# Mutating a nanobody against a Mycobacteriales protein

The starting design was a 112-residue nanobody modelled against a Mycobacteriales protein annotated as a twin-arginine translocation pathway signal, possibly just one domain of it.

Target sequence: MAAAGTAYATVYRDDVATSAESAHDVVAAADDGTVALLSYSPKSLDADLAKGQSHLTGQFLTYYKEFTTKVVKPAATENNVETKAQVIRSAVSRLSADDAQVLSFVNQSTTSKTKPEPELTSSSVKISLQRVNGEWLISSFDPV

Starting nanobody: EVQLVESGGGLVQAGGSLRLSCVASGITLGLSGVAWYRQPPGNERDWVATIFLLEPFYADSVKGRFTVSRDNAKNTLYLQMNSLEPEDTATYYCWDGFNEIWGQGTLVTVSS

Backbone model:
């Protein structure tokens, strides 16, 4: 009786803690992070990349810092690359207390020196998140 | 275990084309760090092309001639190389920067 009630309360409270409120927070973090990662312009490039960085954790954060410094900044500046992203829809595909995955459908509009007309693209991505000090941060960004 | 395997290299005349493939096993190729590098004989490994967060990027030396792409269903990264020049002669490597894994390389030789 008591042992069964304790196990139920523990399992049930974990399920509730990972329920609609957590799912809403995870989706918001994934959406905000996705827009930040996939949006930048030459005029505000440093700020845009720093904003993207602020959404990341783990090895992905380390890789993002290195790659944006060595490749993205020079290329975007030289070719006037501007891209803006919008999350069309997203849904949690896995949720635990400290880990989550979100599937997102994303539109991007990109222009550059050689293609001044906006090029529109759509992508499906799987976003992995980790909870770090109460905050959901993106740990990987993968195609679907 | 976990590995990246390149293929498609070979001997080609200047002006010709080749398509390289890199198949990943044991991991899923991520959007955050898949790239092609090349090592010319007797030289250091040079960056060629990357897909970073859905966007392709190219070294100036290959821009307009090479195209990087991916097939997620086949877990494969491609490098289409057109208008090849003798200076493109190198061993081409696939790299996954997130998992910090290199492939074994595939040799491309472009003759005059």
């Amino acid at each position: 009786m008591a042992a069964a009630g304790t196990a139920y309360a523990t399992v049930y409270r974990d399920d509730v803690a990972t329920s609609a409120e957590s799912a809403h927070d995870v989706v918001a973090a994934a959406d905000d992070g996705t827009v930040a990662l996939l949006s930048y312009s030459p005029k505000s490039l440093d700020a845009d990349l720093a904003k993207g960085q602020s959404h990341l954790t783990g090895q992905f954060l380390t890789y993002y810092k290195e790659f944006t410094t060595k490749v993205v900044k020079p290329a975007a500046t030289e070719n006037n690359v501007e891209t803006k992203a919008q999350v069309i829809r997203s849904a949690v595909s896995r949720l635990s207390a400290d880990d989550a995955q979100v599937l997102s459908f994303v539109n991007q509009s990109t222009t550059s020196k050689t293609k001044p007309e906006p090029e529109l693209t759509s992508s499906s991505v799987k976003i992995s998140l980790q909870r770090v000090n109460g905050e959901w941060l993106i740990s990987s960004f993968d195609p679907v | 275990e976990v590995q990246l395997v390149e293929s498609g290299g070979g001997l080609v005349q200047a002006g010709g084309s080749l398509r390289l493939s890199c198949v990943a096993s044991g991991i899923t190729l991520g959007l955050s760090g898949v790239a092609w590098y090349r090592q010319p004989p007797g030289n250091e490994r040079d960056w060629v092309a990357t897909i970073f967060l859905l966007e392709p990027f190219y070294a100036d030396s290959v821009k307009g001639r090479f195209t990087v792409s991916r097939d997620n269903a086949k877990n494969t990264l491609y490098l289409q190389m057109n208008s090849l020049e003798p200076e493109d002669t190198a061993t081409y490597y696939c790299w996954d920067g997130f998992n910090e894994i290199w492939g074994q390389g595939t040799l491309v030789t472009v003759s005059s």

All structures were computed, and every effect reflects a prediction model's score for the interface rather than a measurement. Residues are numbered sequentially along each chain, without an antibody numbering scheme.

The nanobody sat on a largely hydrophobic surface. In its CDR2 loop, F52 and F57 lay against the target helix carrying Y63, F67 and V71, while L53 and L54 reached target L37 and L38, respectively. In CDR1, L31 formed a backbone hydrogen bond with target strand residue F141. CDR3 placed W95 on target Y63 and F98 on target Q59 and F60.

Each mutant was built on and compared with the baseline, the best design up to that point. All mutations were in the nanobody.

## G30S

G30S left computed binding about the same. The CDR1 glycine had only grazed target F141, D142 and P143, and serine made no lasting contact. Nanobody W95 picked up target F67, but the baseline was unchanged.

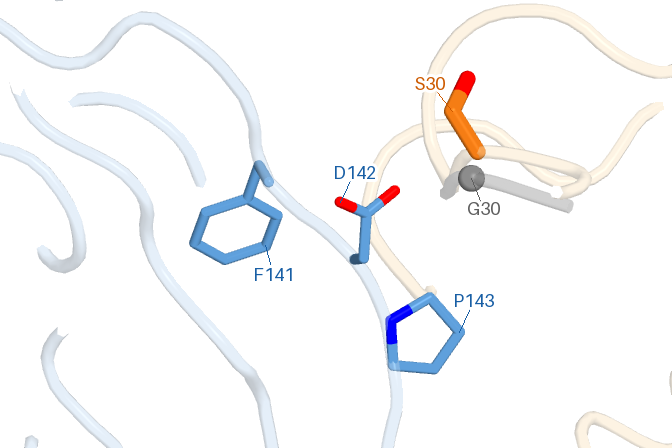
G30S beside target F141, D142 and P143, with the old side chain gray, the new one orange and target residues blue. In every panel, a dashed line is a polar contact in that particular model; the discussion ignores those that don't recur across predictions.

## S32G

S32G was predicted to be harmless but no help, and was not kept. This CDR1 serine had rested on target F60 and Y63, whereas glycine just brushed target F141. The serine's packing apparently contributed little.

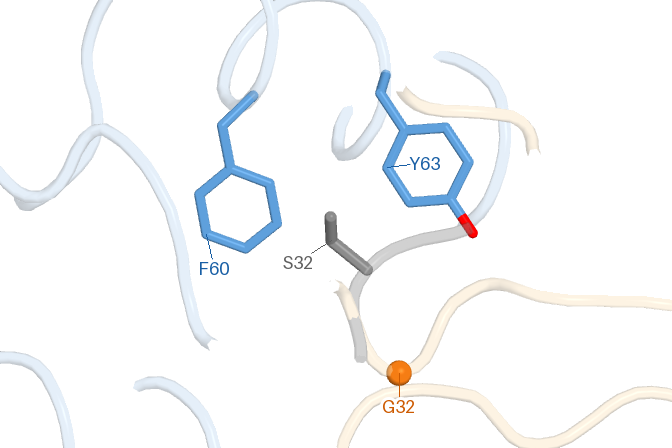
S32G with target F60 and Y63.

## L31N+F52T+L54F

The L31N+F52T+L54F mutant was far inferior by the score and was discarded. L31 had packed on the target's F141 strand, F52 on its helix, and L54 on its L38 and S123. The model could not place the mutant confidently. Swapping hydrophobic side chains for polar ones at 31 and 52 was a plausible cause, though no mutation was isolated.

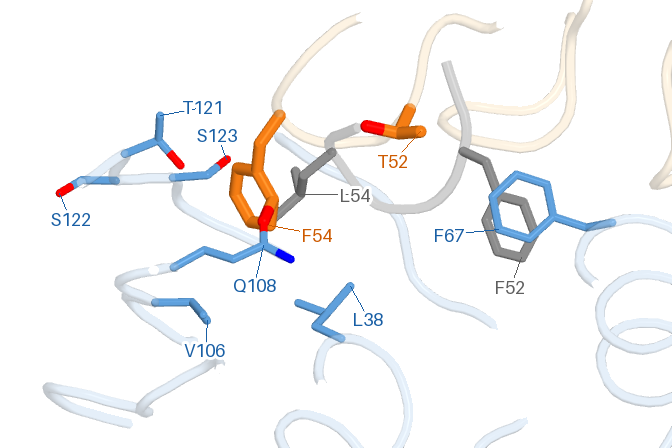
L54F and F52T with target residues including L38, F67 and S123.

## G33F

With G33F, computed binding barely moved, so the baseline stood. The CDR1 glycine had scarcely reached target Y63, while phenylalanine packed on target F60, Y63, Y64 and F67. Nanobody L54 and W95 also gained contacts, but S32 and F52 lost target Y63, and L31 stopped packing on target F141. The new ring seemed to trade existing packing for its own.

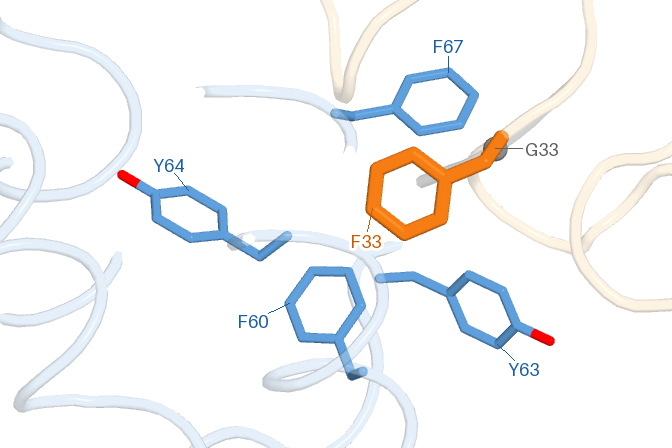
G33F with target F60, Y63, Y64 and F67.

## F52Y

F52Y made the nanobody less likely to bind, by the model, and was dropped. The CDR2 phenylalanine had nestled among target Y63, Y64, F67, T68 and V72, but the mutant had no reliable pose. Tyrosine adds only a hydroxyl, suggesting that this mostly nonpolar site was particular about shape or polarity.

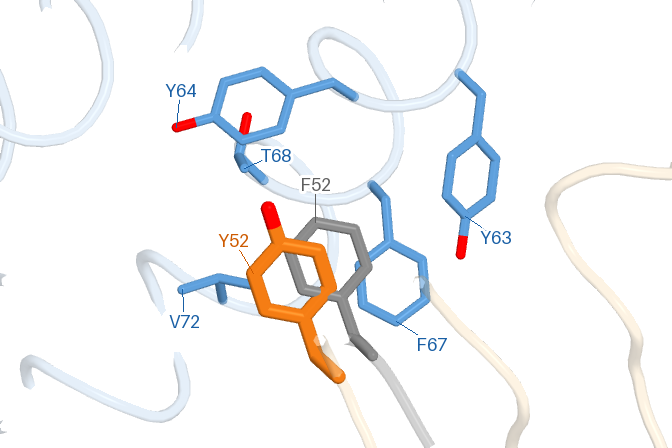
F52Y with target Y63, Y64, F67, T68 and V72.

## S32F+L54T+F98S

Computed binding fell sharply with S32F+L54T+F98S, which was rejected. Its placement was too uncertain to read new contacts. Phenylalanine might have crowded target F60 and Y63, while threonine and serine offered less hydrophobic surface to target L38 and F60, respectively. These effects could not be separated.

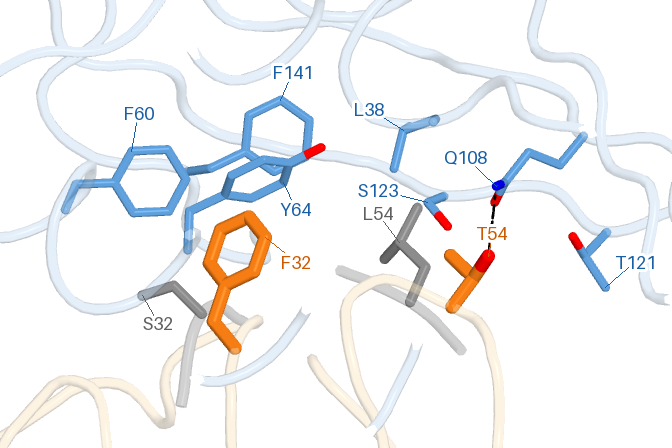
S32F and L54T with target residues including L38, F60 and S123.

## G30K+L54A+G97S

G30K+L54A+G97S was predicted to be very harmful and was set aside. G30 and the CDR3 residue G97 had hardly contacted the target, whereas L54 had packed on target L38 and S123. No dependable pose emerged. Shortening the leucine could have cost packing, but replacing the glycines could also have altered the loops.

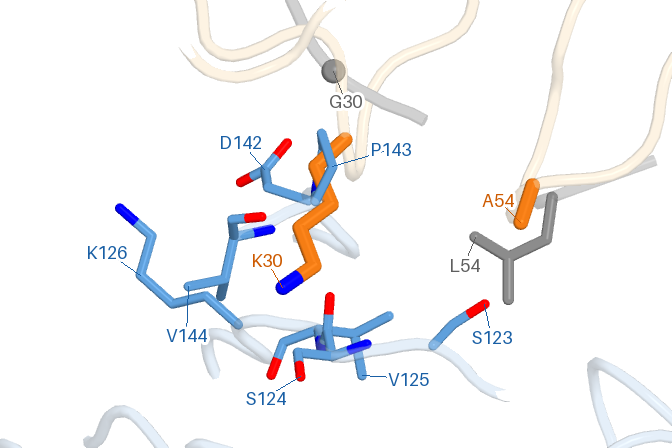
L54A and G30K laid onto the baseline pose, near target residues including S123, D142 and P143.

## L54F

L54F alone raised computed binding and became the baseline. Like leucine, the CDR2 phenylalanine contacted target L38 and S123, but it also reached target V125. Nanobody L53 lost target Y64. The larger ring probably filled the space between helix and strand better, and the earlier triple mutant's decline now pointed toward L31N, F52T or the combination.

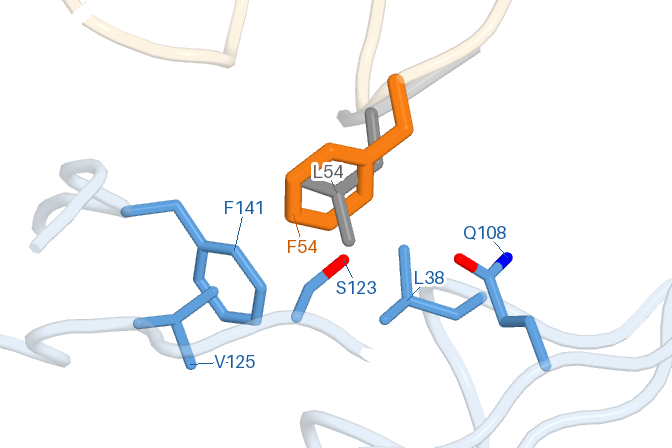
L54F with target L38, Q108, S123, V125 and F141.

## L53P

L53P was far less likely to bind, by the model, and was not retained. The CDR2 leucine had packed against target L37, L38 and F141, and the proline mutant could not be positioned with confidence. Proline has less reach and restricts the backbone, either of which could have disturbed that hydrophobic fit.

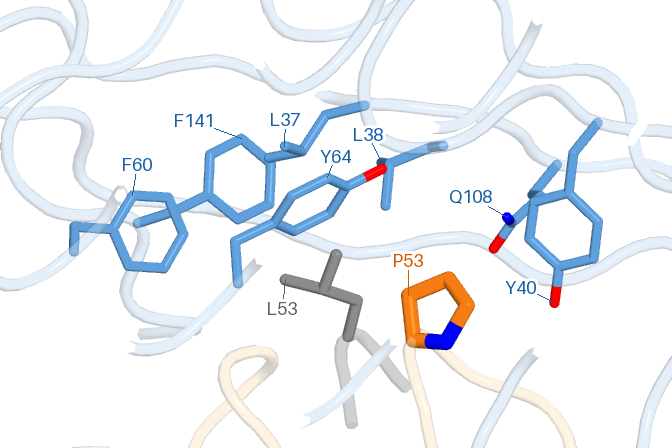
L53P with target residues including L37, L38 and F141.

## F98I

F98I was superior by the score and joined L54F in the baseline. The CDR3 phenylalanine had touched target Q59, F60 and S140, while isoleucine kept only F60. Elsewhere, nanobody W47 and F57 gained target F67, and nanobody E100 gained target Q59. A smaller hydrophobic residue may have let the rest of the nanobody settle against the helix.

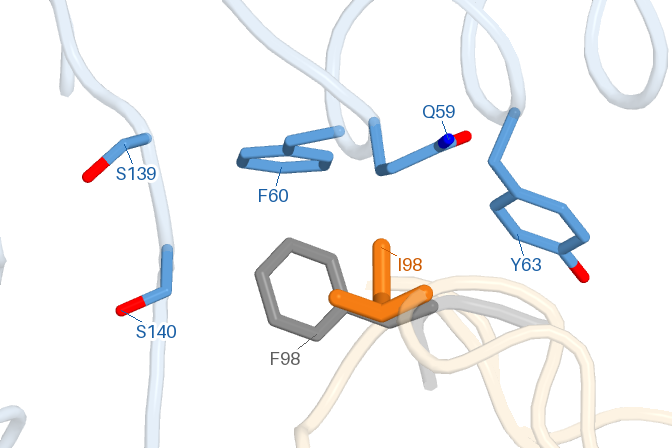
F98I with target Q59, F60, Y63, S139 and S140.

## G97R

G97R made essentially no difference to computed binding and was not adopted. Where glycine had skimmed target Q59 and Y63, arginine hydrogen-bonded to Q59, packed on Y63 and formed a salt bridge with target E66. Nanobody E100 lost target Q59. That loss, and the cost of desolvating and ordering an arginine, may have offset the gains.

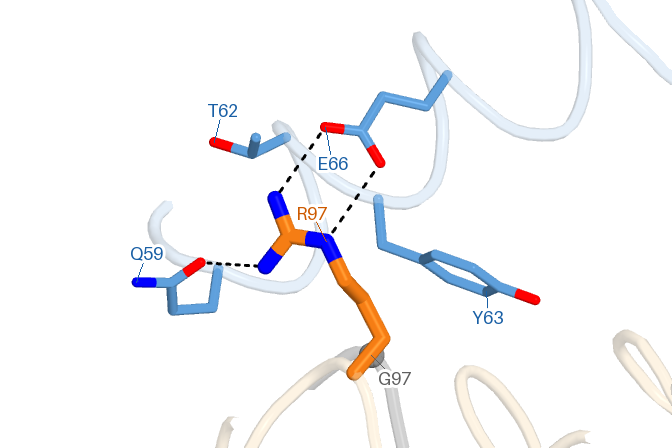
G97R with target Q59, T62, Y63 and E66.

## L53K

Computed binding dropped steeply with L53K, leaving the baseline in place. Leucine's packing on target L37, L38 and F141 gave way to an uncertain pose. A charge would be costly to bury there, and together with L53P this suggested a need for leucine's nonpolar bulk and shape.

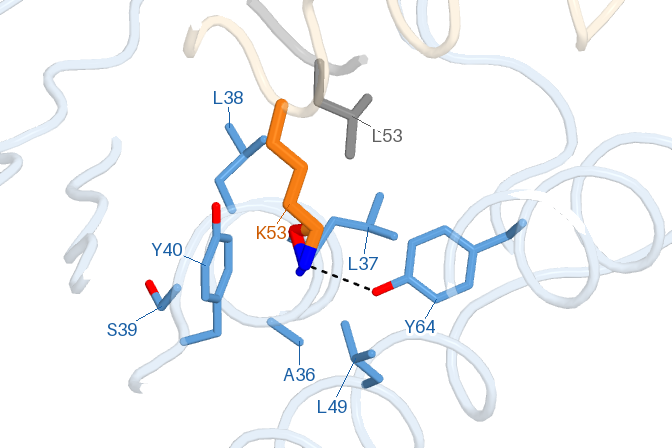
L53K with target residues including L37, L38 and Y64.

## L31G+F52M+P56I

L31G+F52M+P56I was much inferior by the score and was not carried forward. G31 kept the backbone hydrogen bond to target F141 but lost leucine's packing. M52 still contacted target Y63, Y64 and F67, but not T68 or V72. Position 56 in CDR2 had no steady contact with either side chain.

Nanobody L53 regained target Y64, while F54 exchanged target L38 for F141 and P143. Poorer coverage of the helix was one possible cause, but this mutant alone could not establish it.

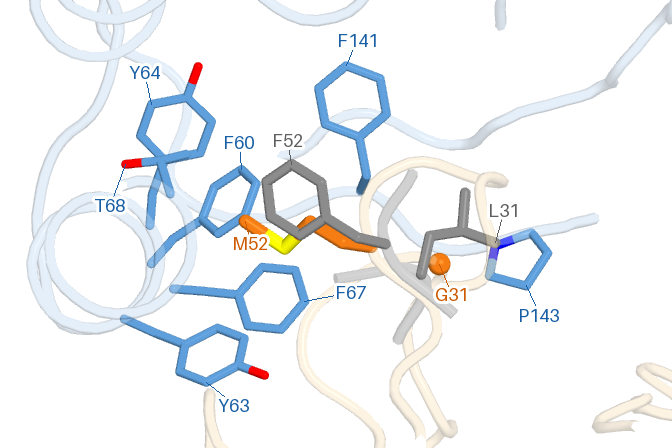
F52M and L31G with target residues including Y63, F67, T68 and F141.

## F52G

F52G was predicted to be severely harmful and was discarded. It removed the ring that had spanned target Y63, Y64, F67, T68 and V72, and the model found no convincing placement. With F52Y, this suggested that the site needed filling and that phenylalanine fitted it particularly well.

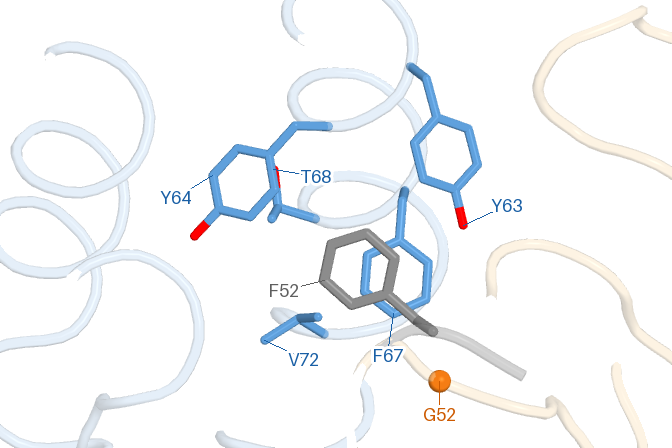
F52G with target Y63, Y64, F67, T68 and V72.

## G30S+L31G+P56I

G30S+L31G+P56I sent computed binding up substantially and became the baseline. S30 only grazed target D142, and I56, like proline, made no steady contact. G31 gave up leucine's packing, and its backbone now hydrogen-bonded to target D142 instead of F141. Nanobody F54 added target V106, F141 and P143 while keeping L38, although S32, F57 and N72 each lost some packing.

Removing the leucine may have made room for F54 against the strands, but no single mutation could be credited. The earlier L31G+F52M+P56I mutant shared two of these changes, and G30S had been neutral alone, so F52M became the likeliest cause of that earlier drop.

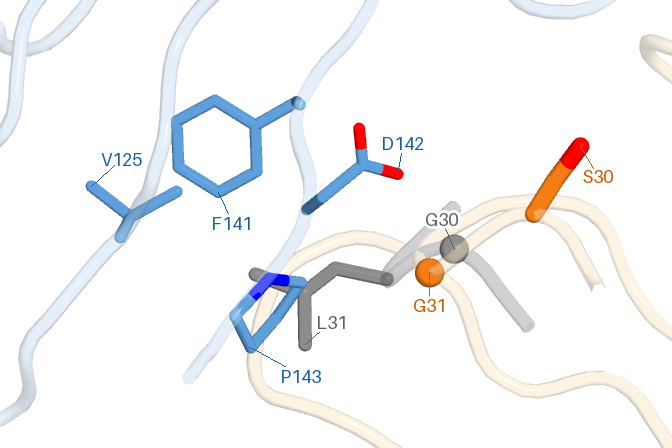
L31G and G30S with target V125, F141, D142 and P143.

## S32L+F54G+E100R

The S32L+F54G+E100R mutant was much less likely to bind, by the model, and was rejected. S32 had rested on target F141, E100 in CDR3 on target Q59, and F54 across target L38 and the strands. No trustworthy pose remained. Losing the ring was a likely contributor, though the added bulk at 32 and charge reversal at 100 could also have mattered.

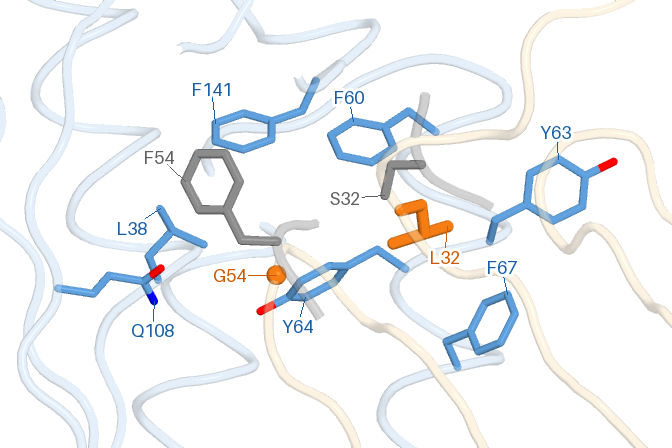
F54G and S32L with target residues including L38, F60 and F141.

## F52Y+F54Y+G97R

F52Y+F54Y+G97R lowered computed binding greatly, so the baseline held. The mutations put hydroxyls on both rings that had packed into hydrophobic sites and replaced G97, whose backbone now hydrogen-bonded to target Q59. The resulting pose was unreliable. F52Y had already been unfavorable alone and G97R neutral, but on earlier baselines, so the share due to F54Y remained unknown.

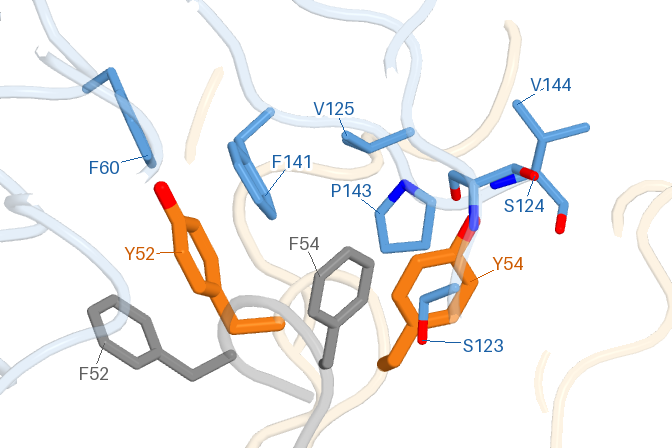
F52Y and F54Y laid onto the baseline pose, with target residues including F60, V125, F141 and P143.

## The final design

The best design carried G30S+L31G+L54F+P56I+F98I. It was far superior to the start by the score, with a confidently predicted interface.

Final nanobody: EVQLVESGGGLVQAGGSLRLSCVASGITLSGSGVAWYRQPPGNERDWVATIFLFEIFYADSVKGRFTVSRDNAKNTLYLQMNSLEPEDTATYYCWDGINEIWGQGTLVTVSS

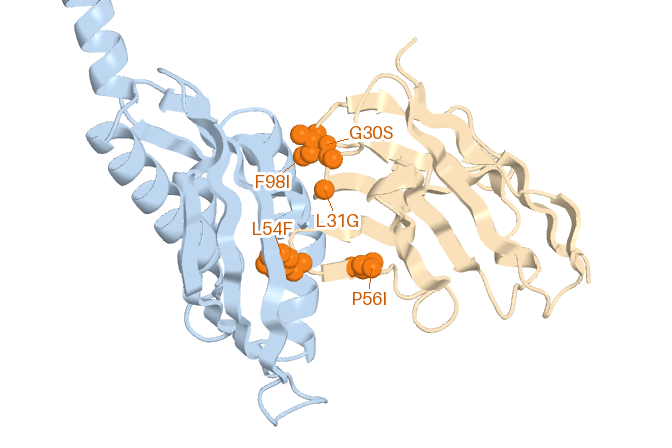
The final complex, with the target pale blue, the nanobody pale orange and side chains differing from the start as orange spheres.

## What this target wants from a binder

The predictions favored a well-fitted hydrophobic CDR2. They preferred phenylalanine at nanobody position 52 against the target's Y63–V72 helix, leucine at 53 against target L37, L38 and F141, and phenylalanine at 54 bridging target L38 and the strand surface around V125 and F141. Nanobody W47, T50, F57 and W95 also lined the helix, though they were never varied.

Around this core, the model favored isoleucine over phenylalanine at nanobody position 98, facing target F60 and Y63. It also favored glycine at 31, with its backbone bonded to target D142, but only as tested alongside S30 and I56 with F52 intact.

The predictions argued against removing the ring or adding a hydroxyl at 52, and against proline or lysine at 53. Every mutant that shrank position 54 also fared poorly, though always with other mutations present. Extra contacts alone were not enough, since neither a new ring at 33 nor a salt bridge from 97 raised computed binding.